Interviewer: The target is an ArpU family transcriptional regulator from Bacillus, or possibly one domain of it: MKGDDKNHEIRFKQIERTLKYALDNDQRQIIELKYFGSEKVKDSYVYNELMIRRDSFYENKKIAIRLIATALGII

The starting binder is a nanobody: QVQLQESGGGLVQAGGSLRLSCAASGNIFSDNIMGWYRQAPGKEREFVASISSGGSTDYADSVKGRFTISRDNAKNTVYLQMNSLKPEDTAVYYCAVSNFVGIFGVKNQRYWGQGTQVTVSS

Folding the sequences together gives this model.
């Protein structure tokens, strides 16, 4: 395993832990459906599929992205 | 895969109350969202309320304070208590379930009930 591959494994574990333990259930579902599926999807697809209002979606998405960025040491 | 059975619709006078129920059976994931939508004649289906398996709720502005969504996770049943009903609430009410698979195994499947008529007379 190359050093870059090992660093990517470490980053995936950090993201997985953040999704599991730092985000609430709504925040985790937003991030996973938006970013972790096999296809690129619009925000409207996500909030319609999760049955949440547009305003609630954007507020929770913003919080979730900030928590993930903090966990990864980006901010 | 998932079958949804709605009940509790009917005719009621303005100011009255109704309680809708929807029982889900089949392959229901532990991580799911249940909700209610409605469709009036000539209009598009609109969101009414939703509740996650963890109990987090959301409501359309038009029903907030009058409608309450709740669920019984052991029975996979979602309820909509509708108080202070108005003629504008007249619609077919549809139960919906979204199954969700998390932690990098993302899949989301949406299921719909057949609908139950709610008619509010003035």
């Amino acid at each position: 395993m190359k050093g870059d591959d090992k660093n990517h494994e470490i980053r995936f574990k950090q993201i997985e832990r953040t999704l599991k333990y730092a985000l609430d259930n709504d925040q985790r579902q937003i991030i996973e459906l938006k970013y972790f599926g096999s296809e690129k999807v619009k925000d409207s697809y996500v909030y319609n599929e999760l049955m949440i209002r547009r305003d609630s979606f954007y507020e929770n998405k913003k919080i979730a992205i900030r928590l993930i960025a903090t966990a990864l040491g980006i901010i | 895969q998932v079958q949804l059975q709605e009940s509790g619709g009917g005719l009621v006078q303005a100011g009255g109350s109704l309680r809708l129920s929807c029982a889900a059976s089949g392959n229901i994931f532990s991580d799911n969202i249940m909700g209610w939508y409605r469709q009036a004649p000539g209009k598009e289906r609109e969101f009414v309320a939703s509740i996650s398996s963890g109990g987090s709720t959301d409501y359309a502005d038009s029903v907030k304070g009058r409608f309450t969504i709740s669920r019984d996770n052991a029975k996979n049943t979602v309820y909509l208590q509708m108080n202070s009903l108005k003629p504008e609430d007249t619609a077919v009410y549809y139960c919906a379930v979204s199954n969700f698979v998390g932690i990098f195994g993302v899949k989301n499947q949406r299921y719909w009930g057949q609908g139950t008529q709610v008619t509010v007379s003035s």

How does it sit?

Designer: It lies against a mostly helical surface. Numbering each chain sequentially, the binder's CDR3 covers target Gln29, Glu32, Leu33, Phe36 and Leu50. Its Asp31, in CDR1, pairs with target Arg28, while CDR2 and the framework meet target Met51 and Arg53. All structures and outcomes here are model predictions, and experiments might disagree.

Interviewer: Rate Asp31His+Arg110Leu: helps, hurts, or neutral?

Designer: It's predicted to hurt, and the mutant has no reliable pose. Histidine gives up the charge that pairs with target Arg28, and leucine, in CDR3, cannot make arginine's hydrogen bonds to the backbone of target Asn48 and Glu49. Either could be responsible.

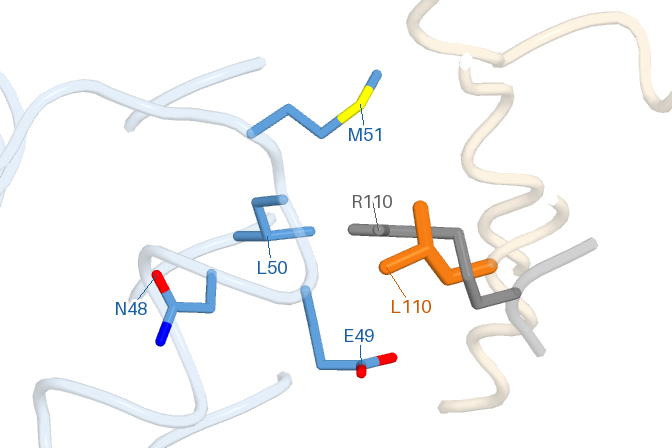
Arg110Leu near target Asn48, Glu49, Leu50 and Met51, with the old side chain gray, the new one orange and target residues blue. Each close-up shows one of several predicted models, with close polar atoms joined by dashes; the discussion ignores those that don't recur across predictions.

Interviewer: Any binding benefit from Arg110Leu alone?

Designer: Yes, a predicted benefit, making this the current lead. Leucine trades those hydrogen bonds for packing against target Glu49 and keeps contact with Met51. A nonpolar group seems to suit this spot, which points to histidine as the earlier problem.

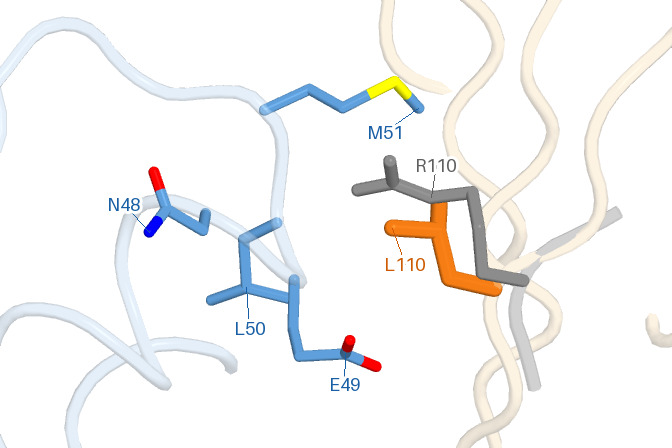
Arg110Leu beside target Asn48, Glu49, Leu50 and Met51.

Interviewer: What's the likely effect of Ala96Gly?

Designer: Likely no real change, so alanine stays. Both residues only graze target Met51 from the base of CDR3, so the methyl group apparently adds little.

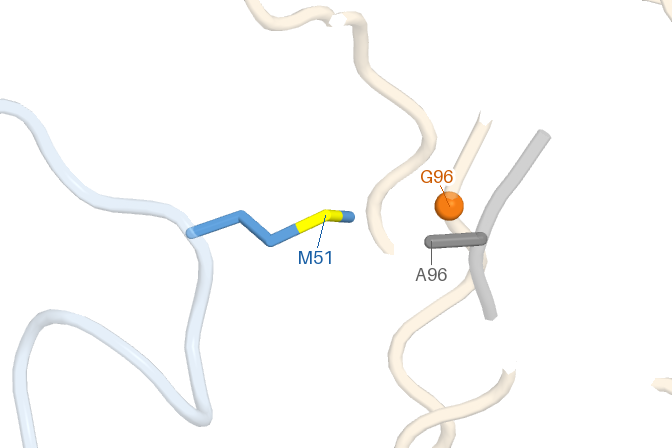
Ala96Gly near target Met51.

Interviewer: Does Asp31Glu+Asn108Val bind more strongly than the current lead?

Designer: Yes, stronger binding is predicted, and both mutations carry forward. Glutamate keeps the salt bridge to target Arg28 and now packs against Gln29. In CDR3, valine still touches target Leu33 and replaces a hydrogen bond to Glu49 with packing. Either could supply the gain.

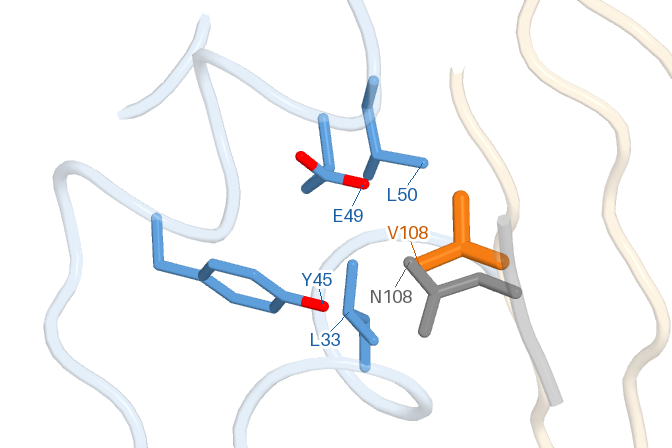
Asn108Val among target Leu33, Tyr45, Glu49 and Leu50.

Interviewer: Rate Glu31Asp+Val101Arg.

Designer: Neutral in the prediction, so the lead stands. Aspartate also pairs with target Arg28, though it sits near the like-charged Glu32. Binder position 101 makes no lasting contact with either side chain. Both acids seem acceptable, hinting that Val108 supplied the previous gain.

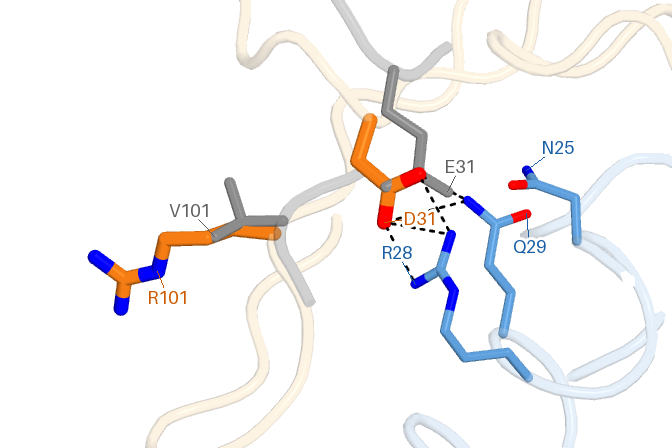
Glu31Asp+Val101Arg, shown with target Asn25, Arg28 and Gln29.

Interviewer: Any benefit from Phe100His?

Designer: None. It's a large predicted liability. Histidine still rests on target Gln29 and Leu50 and even adds a hydrogen bond to Gln29, but the binder's Ile33 loses contact with Leu50. A smaller, more polar ring probably covers this hydrophobic spot poorly.

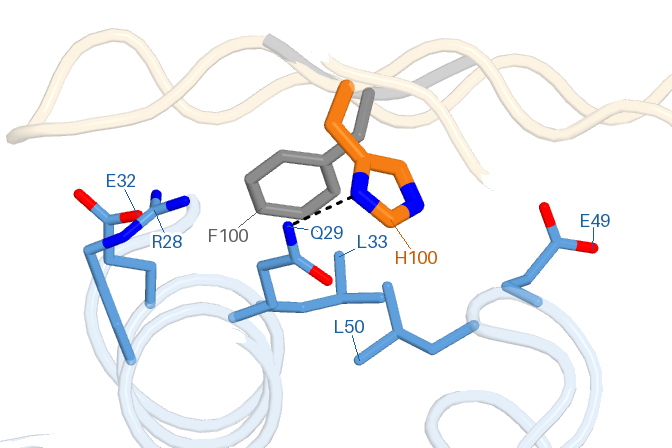
Phe100His with target Gln29, Glu32, Leu33 and Leu50.

Interviewer: What's the likely effect of Gly35Met+Tyr59Arg?

Designer: Likely a large loss in binding, with no dependable pose. The binder's Gly35 lies just by target Met51, and its Tyr59 hydrogen-bonds through the backbone to target Arg53. Methionine might crowd the first site, or arginine repel the second.

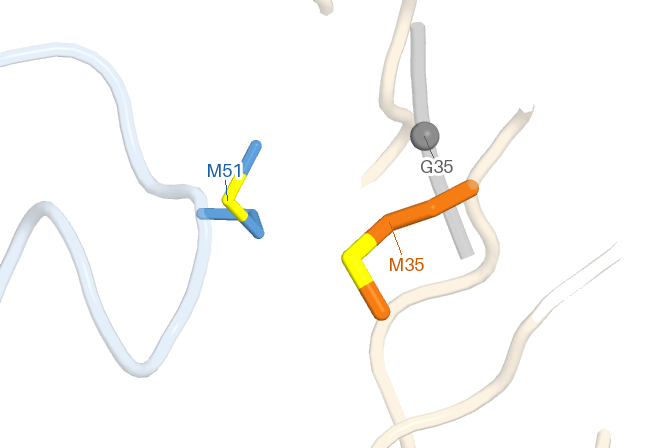
Gly35Met near target Met51.

Interviewer: Does Phe100Trp+Ile103Leu bring stronger binding?

Designer: No, predicted binding weakens. Tryptophan extends the ring's contacts to target Glu32 and Leu33, while leucine reproduces isoleucine's packing on target Lys20 and backbone bond to Glu32. The contacts don't explain the loss.

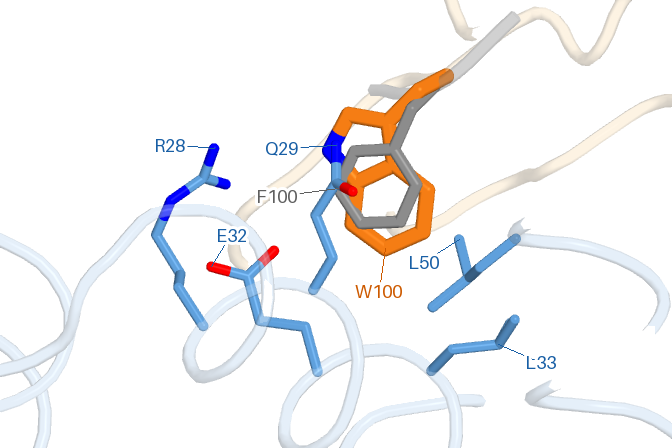
Phe100Trp among target Arg28, Gln29, Glu32, Leu33 and Leu50.

Interviewer: Val97Ile+Ser98Ile: helps, hurts, or neutral?

Designer: It's expected to hurt badly, and the pose becomes uncertain. The binder's Val97 only brushes target Met51, but its Ser98 hydrogen-bonds to the backbone of target Glu49. Losing that hydroxyl and adding branched bulk is a plausible cause, though neither mutation is isolated.

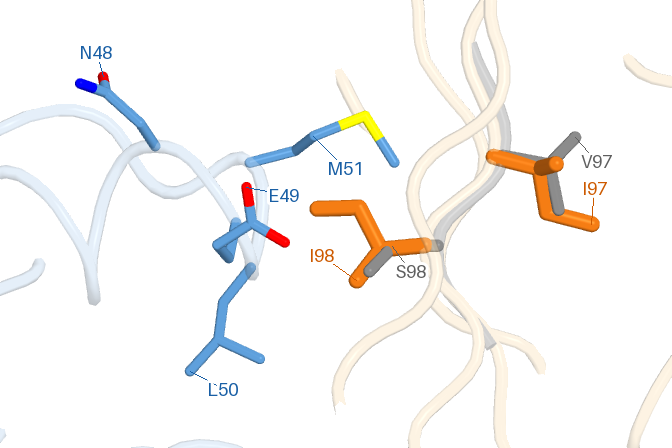
Val97Ile+Ser98Ile laid onto the earlier design's pose, with target Asn48, Glu49, Leu50 and Met51.

Interviewer: Any binding benefit from Phe100Tyr+Gly102Asn?

Designer: None, it's a predicted liability. Tyrosine keeps the ring's packing, and both new side chains hydrogen-bond to target Glu32, which glycine hardly reached. However, the binder's Ile103 loses its backbone bond to Glu32, and its Phe104 leaves target Phe12. The new bonds may distort the loop.

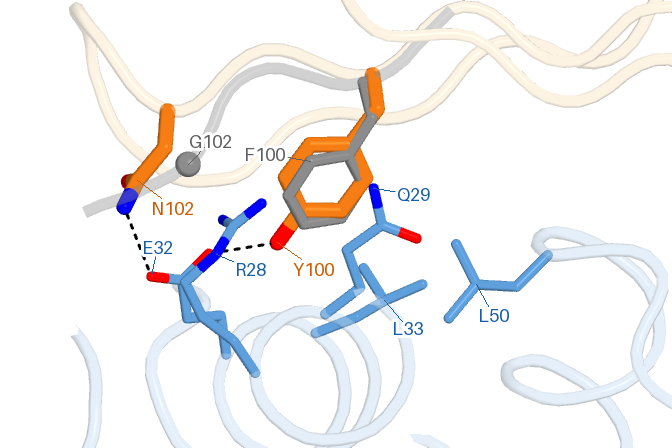
Phe100Tyr+Gly102Asn with target Arg28, Gln29, Glu32, Leu33 and Leu50.

Interviewer: What's the likely effect of Lys107Thr+Val108Asn?

Designer: Likely a loss in binding. Binder position 107 has no steady contact either way. Asparagine restores the hydrogen bond to target Glu49 in place of packing, and the binder's Leu110 slips off target Met51. That again suggests a nonpolar preference at 108.

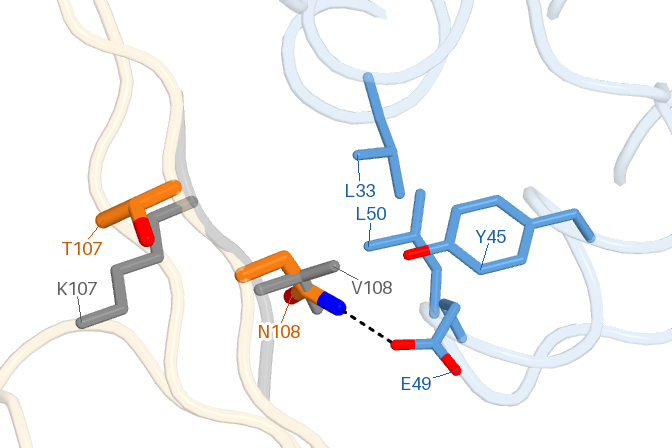
Lys107Thr+Val108Asn with target Leu33, Tyr45, Glu49 and Leu50.

Interviewer: Does Ile103Thr+Leu110Ile improve on the current lead?

Designer: No, modelled binding weakens. Threonine keeps the backbone bond to target Glu32 but loses the packing on Lys20. Isoleucine at 110 touches target Glu49 and Met51 as leucine does. The smaller, polar residue at 103 is the more visible suspect.

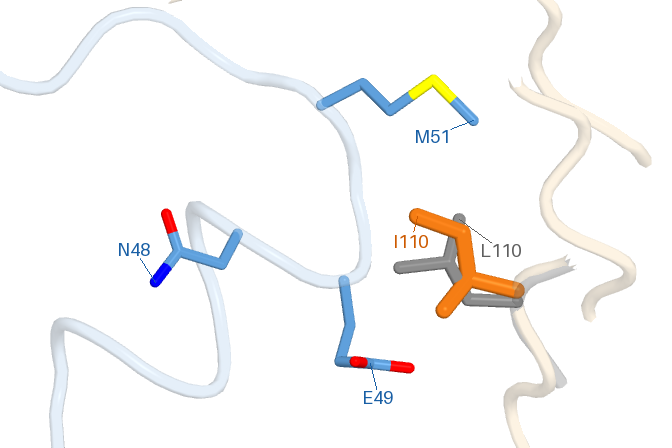
Leu110Ile beside target Asn48, Glu49 and Met51.

Interviewer: Rate Asp58Ser+Gly102Asp.

Designer: It's predicted to hurt severely, leaving no trustworthy pose. Serine cannot replace the CDR2 aspartate's salt bridge to target Arg53, and the new aspartate at 102 would put negative charge near target Glu32. Both could contribute.

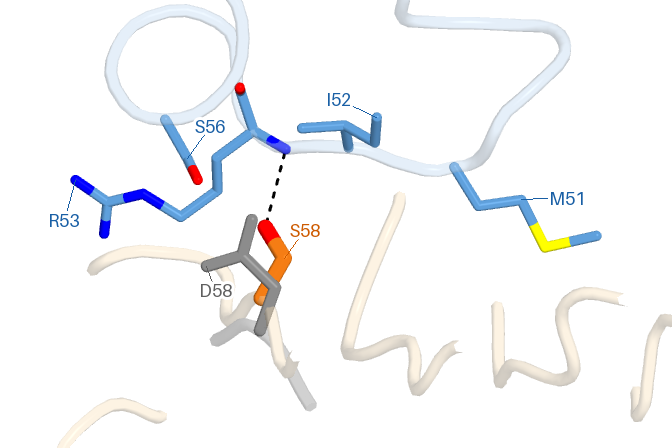
Asp58Ser with target Met51, Ile52, Arg53 and Ser56.

Interviewer: Any benefit from Ser98Arg?

Designer: None. The predicted loss is large. Arginine exchanges the bond to target Glu49's backbone for bonds to Gln29 and the Leu50 backbone, and presses on Leu50 and Met51. The binder's Ile33 and Ser50 lose their contacts with those last two, suggesting that a long side chain displaces its neighbors.

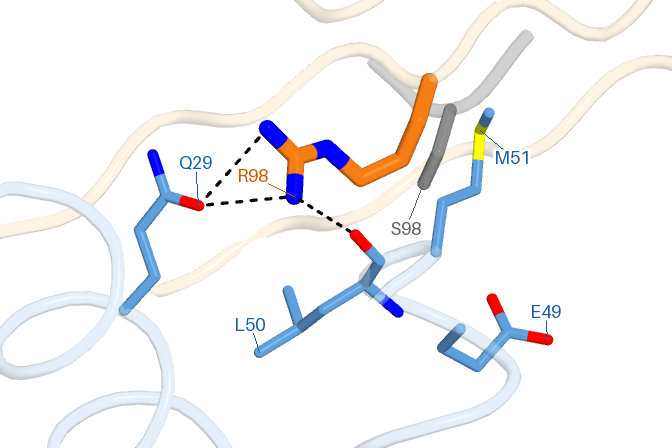
Ser98Arg among target Gln29, Glu49, Leu50 and Met51.

Interviewer: What's the likely effect of Ser56Thr+Phe104Tyr?

Designer: Likely no real change, so neither is kept. In CDR2, threonine loses serine's hydrogen bond to target Asp26. In CDR3, tyrosine gains one to target Glu16 and still packs on Phe12 and Glu16, but leaves Phe36. These trades may cancel.

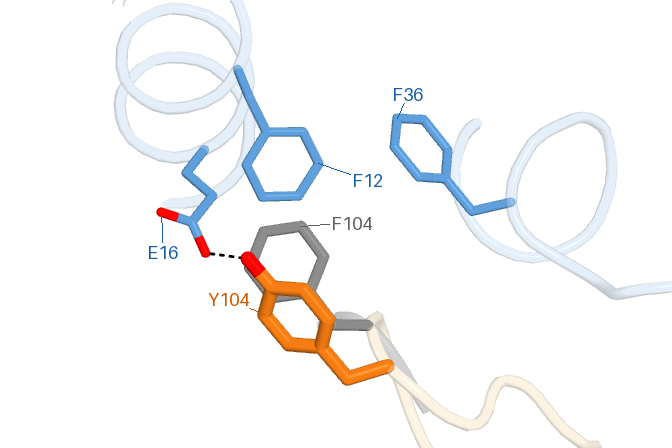
Phe104Tyr with target Phe12, Glu16 and Phe36.

Interviewer: Does Ile33Thr+Phe104Tyr bind more strongly than the current lead?

Designer: Yes, stronger binding is predicted, and it becomes the lead. Threonine, in CDR1, keeps contact with target Met51 but releases Leu50. Tyrosine bonds to and packs on target Glu16, leaving Phe12 and Phe36, while the binder's Ile103 settles against target Glu32 and Phe36. That rearrangement may help, but neither mutation can claim the credit alone.

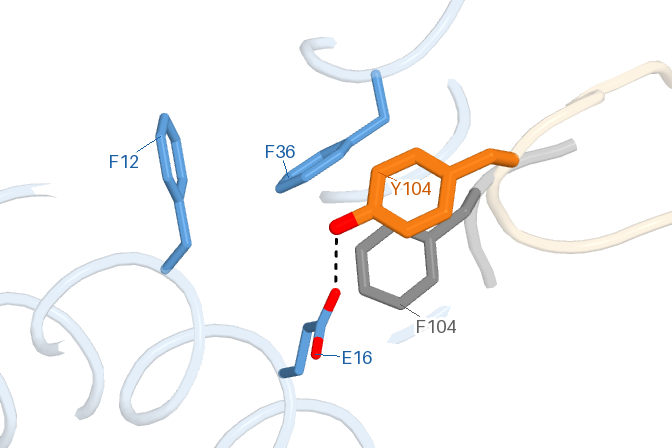
Phe104Tyr beside target Phe12, Glu16 and Phe36.

Interviewer: Rate Ile103Leu.

Designer: Neutral by prediction, so isoleucine stays. Both isomers pack on target Glu32 and Phe36. That tolerance suggests tryptophan was the trouble in Phe100Trp+Ile103Leu, although the surrounding loop has since changed.

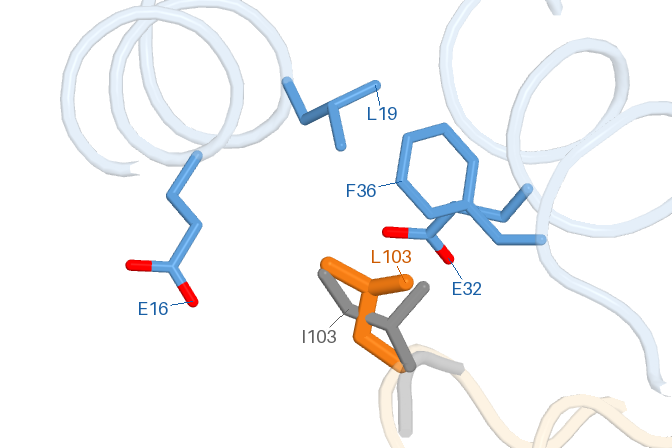
Ile103Leu among target Glu16, Leu19, Glu32 and Phe36.

Interviewer: Which design comes out best?

Designer: The one carrying Asp31Glu+Ile33Thr+Phe104Tyr+Asn108Val+Arg110Leu. It has a confidently modelled interface and is predicted to bind far better than the start. Its sequence is: QVQLQESGGGLVQAGGSLRLSCAASGNIFSENTMGWYRQAPGKEREFVASISSGGSTDYADSVKGRFTISRDNAKNTVYLQMNSLKPEDTAVYYCAVSNFVGIYGVKVQLYWGQGTQVTVSS

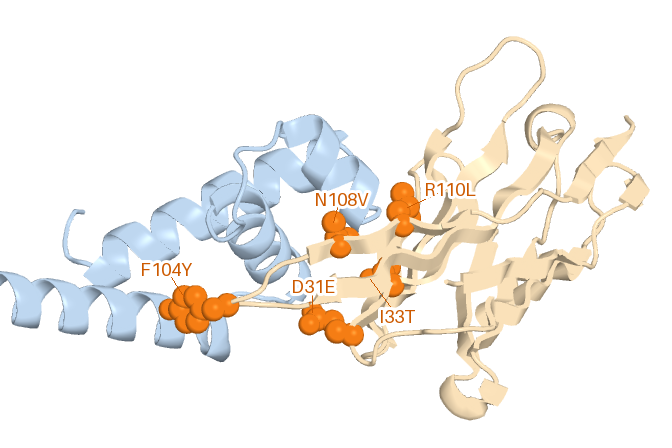
The whole final complex, with the target pale blue, the binder pale orange and side chains that differ from the start as orange spheres.

Interviewer: What does this target want from a binder?

Designer: The predictions favor nonpolar CDR3 side chains over target Leu33, Phe36, Glu49, Leu50 and Met51: phenylalanine at 100, isoleucine or leucine at 103, valine at 106 and 108, and leucine at 110. They also favor acids at binder positions 31 and 58, facing target Arg28 and Arg53, and a small serine at 98 bonding to the target backbone. Tyrosine at 104, reaching target Glu16, does well together with threonine at 33.

They argue against bulk at 98, other rings at 100 and losing either salt bridge. Replacing the binder's glycines at 35 and 102 also looks risky, though that evidence comes from paired mutations. Extra hydrogen bonds are no guarantee here, since several mutants gain them while losing packing nearby and are predicted to bind worse.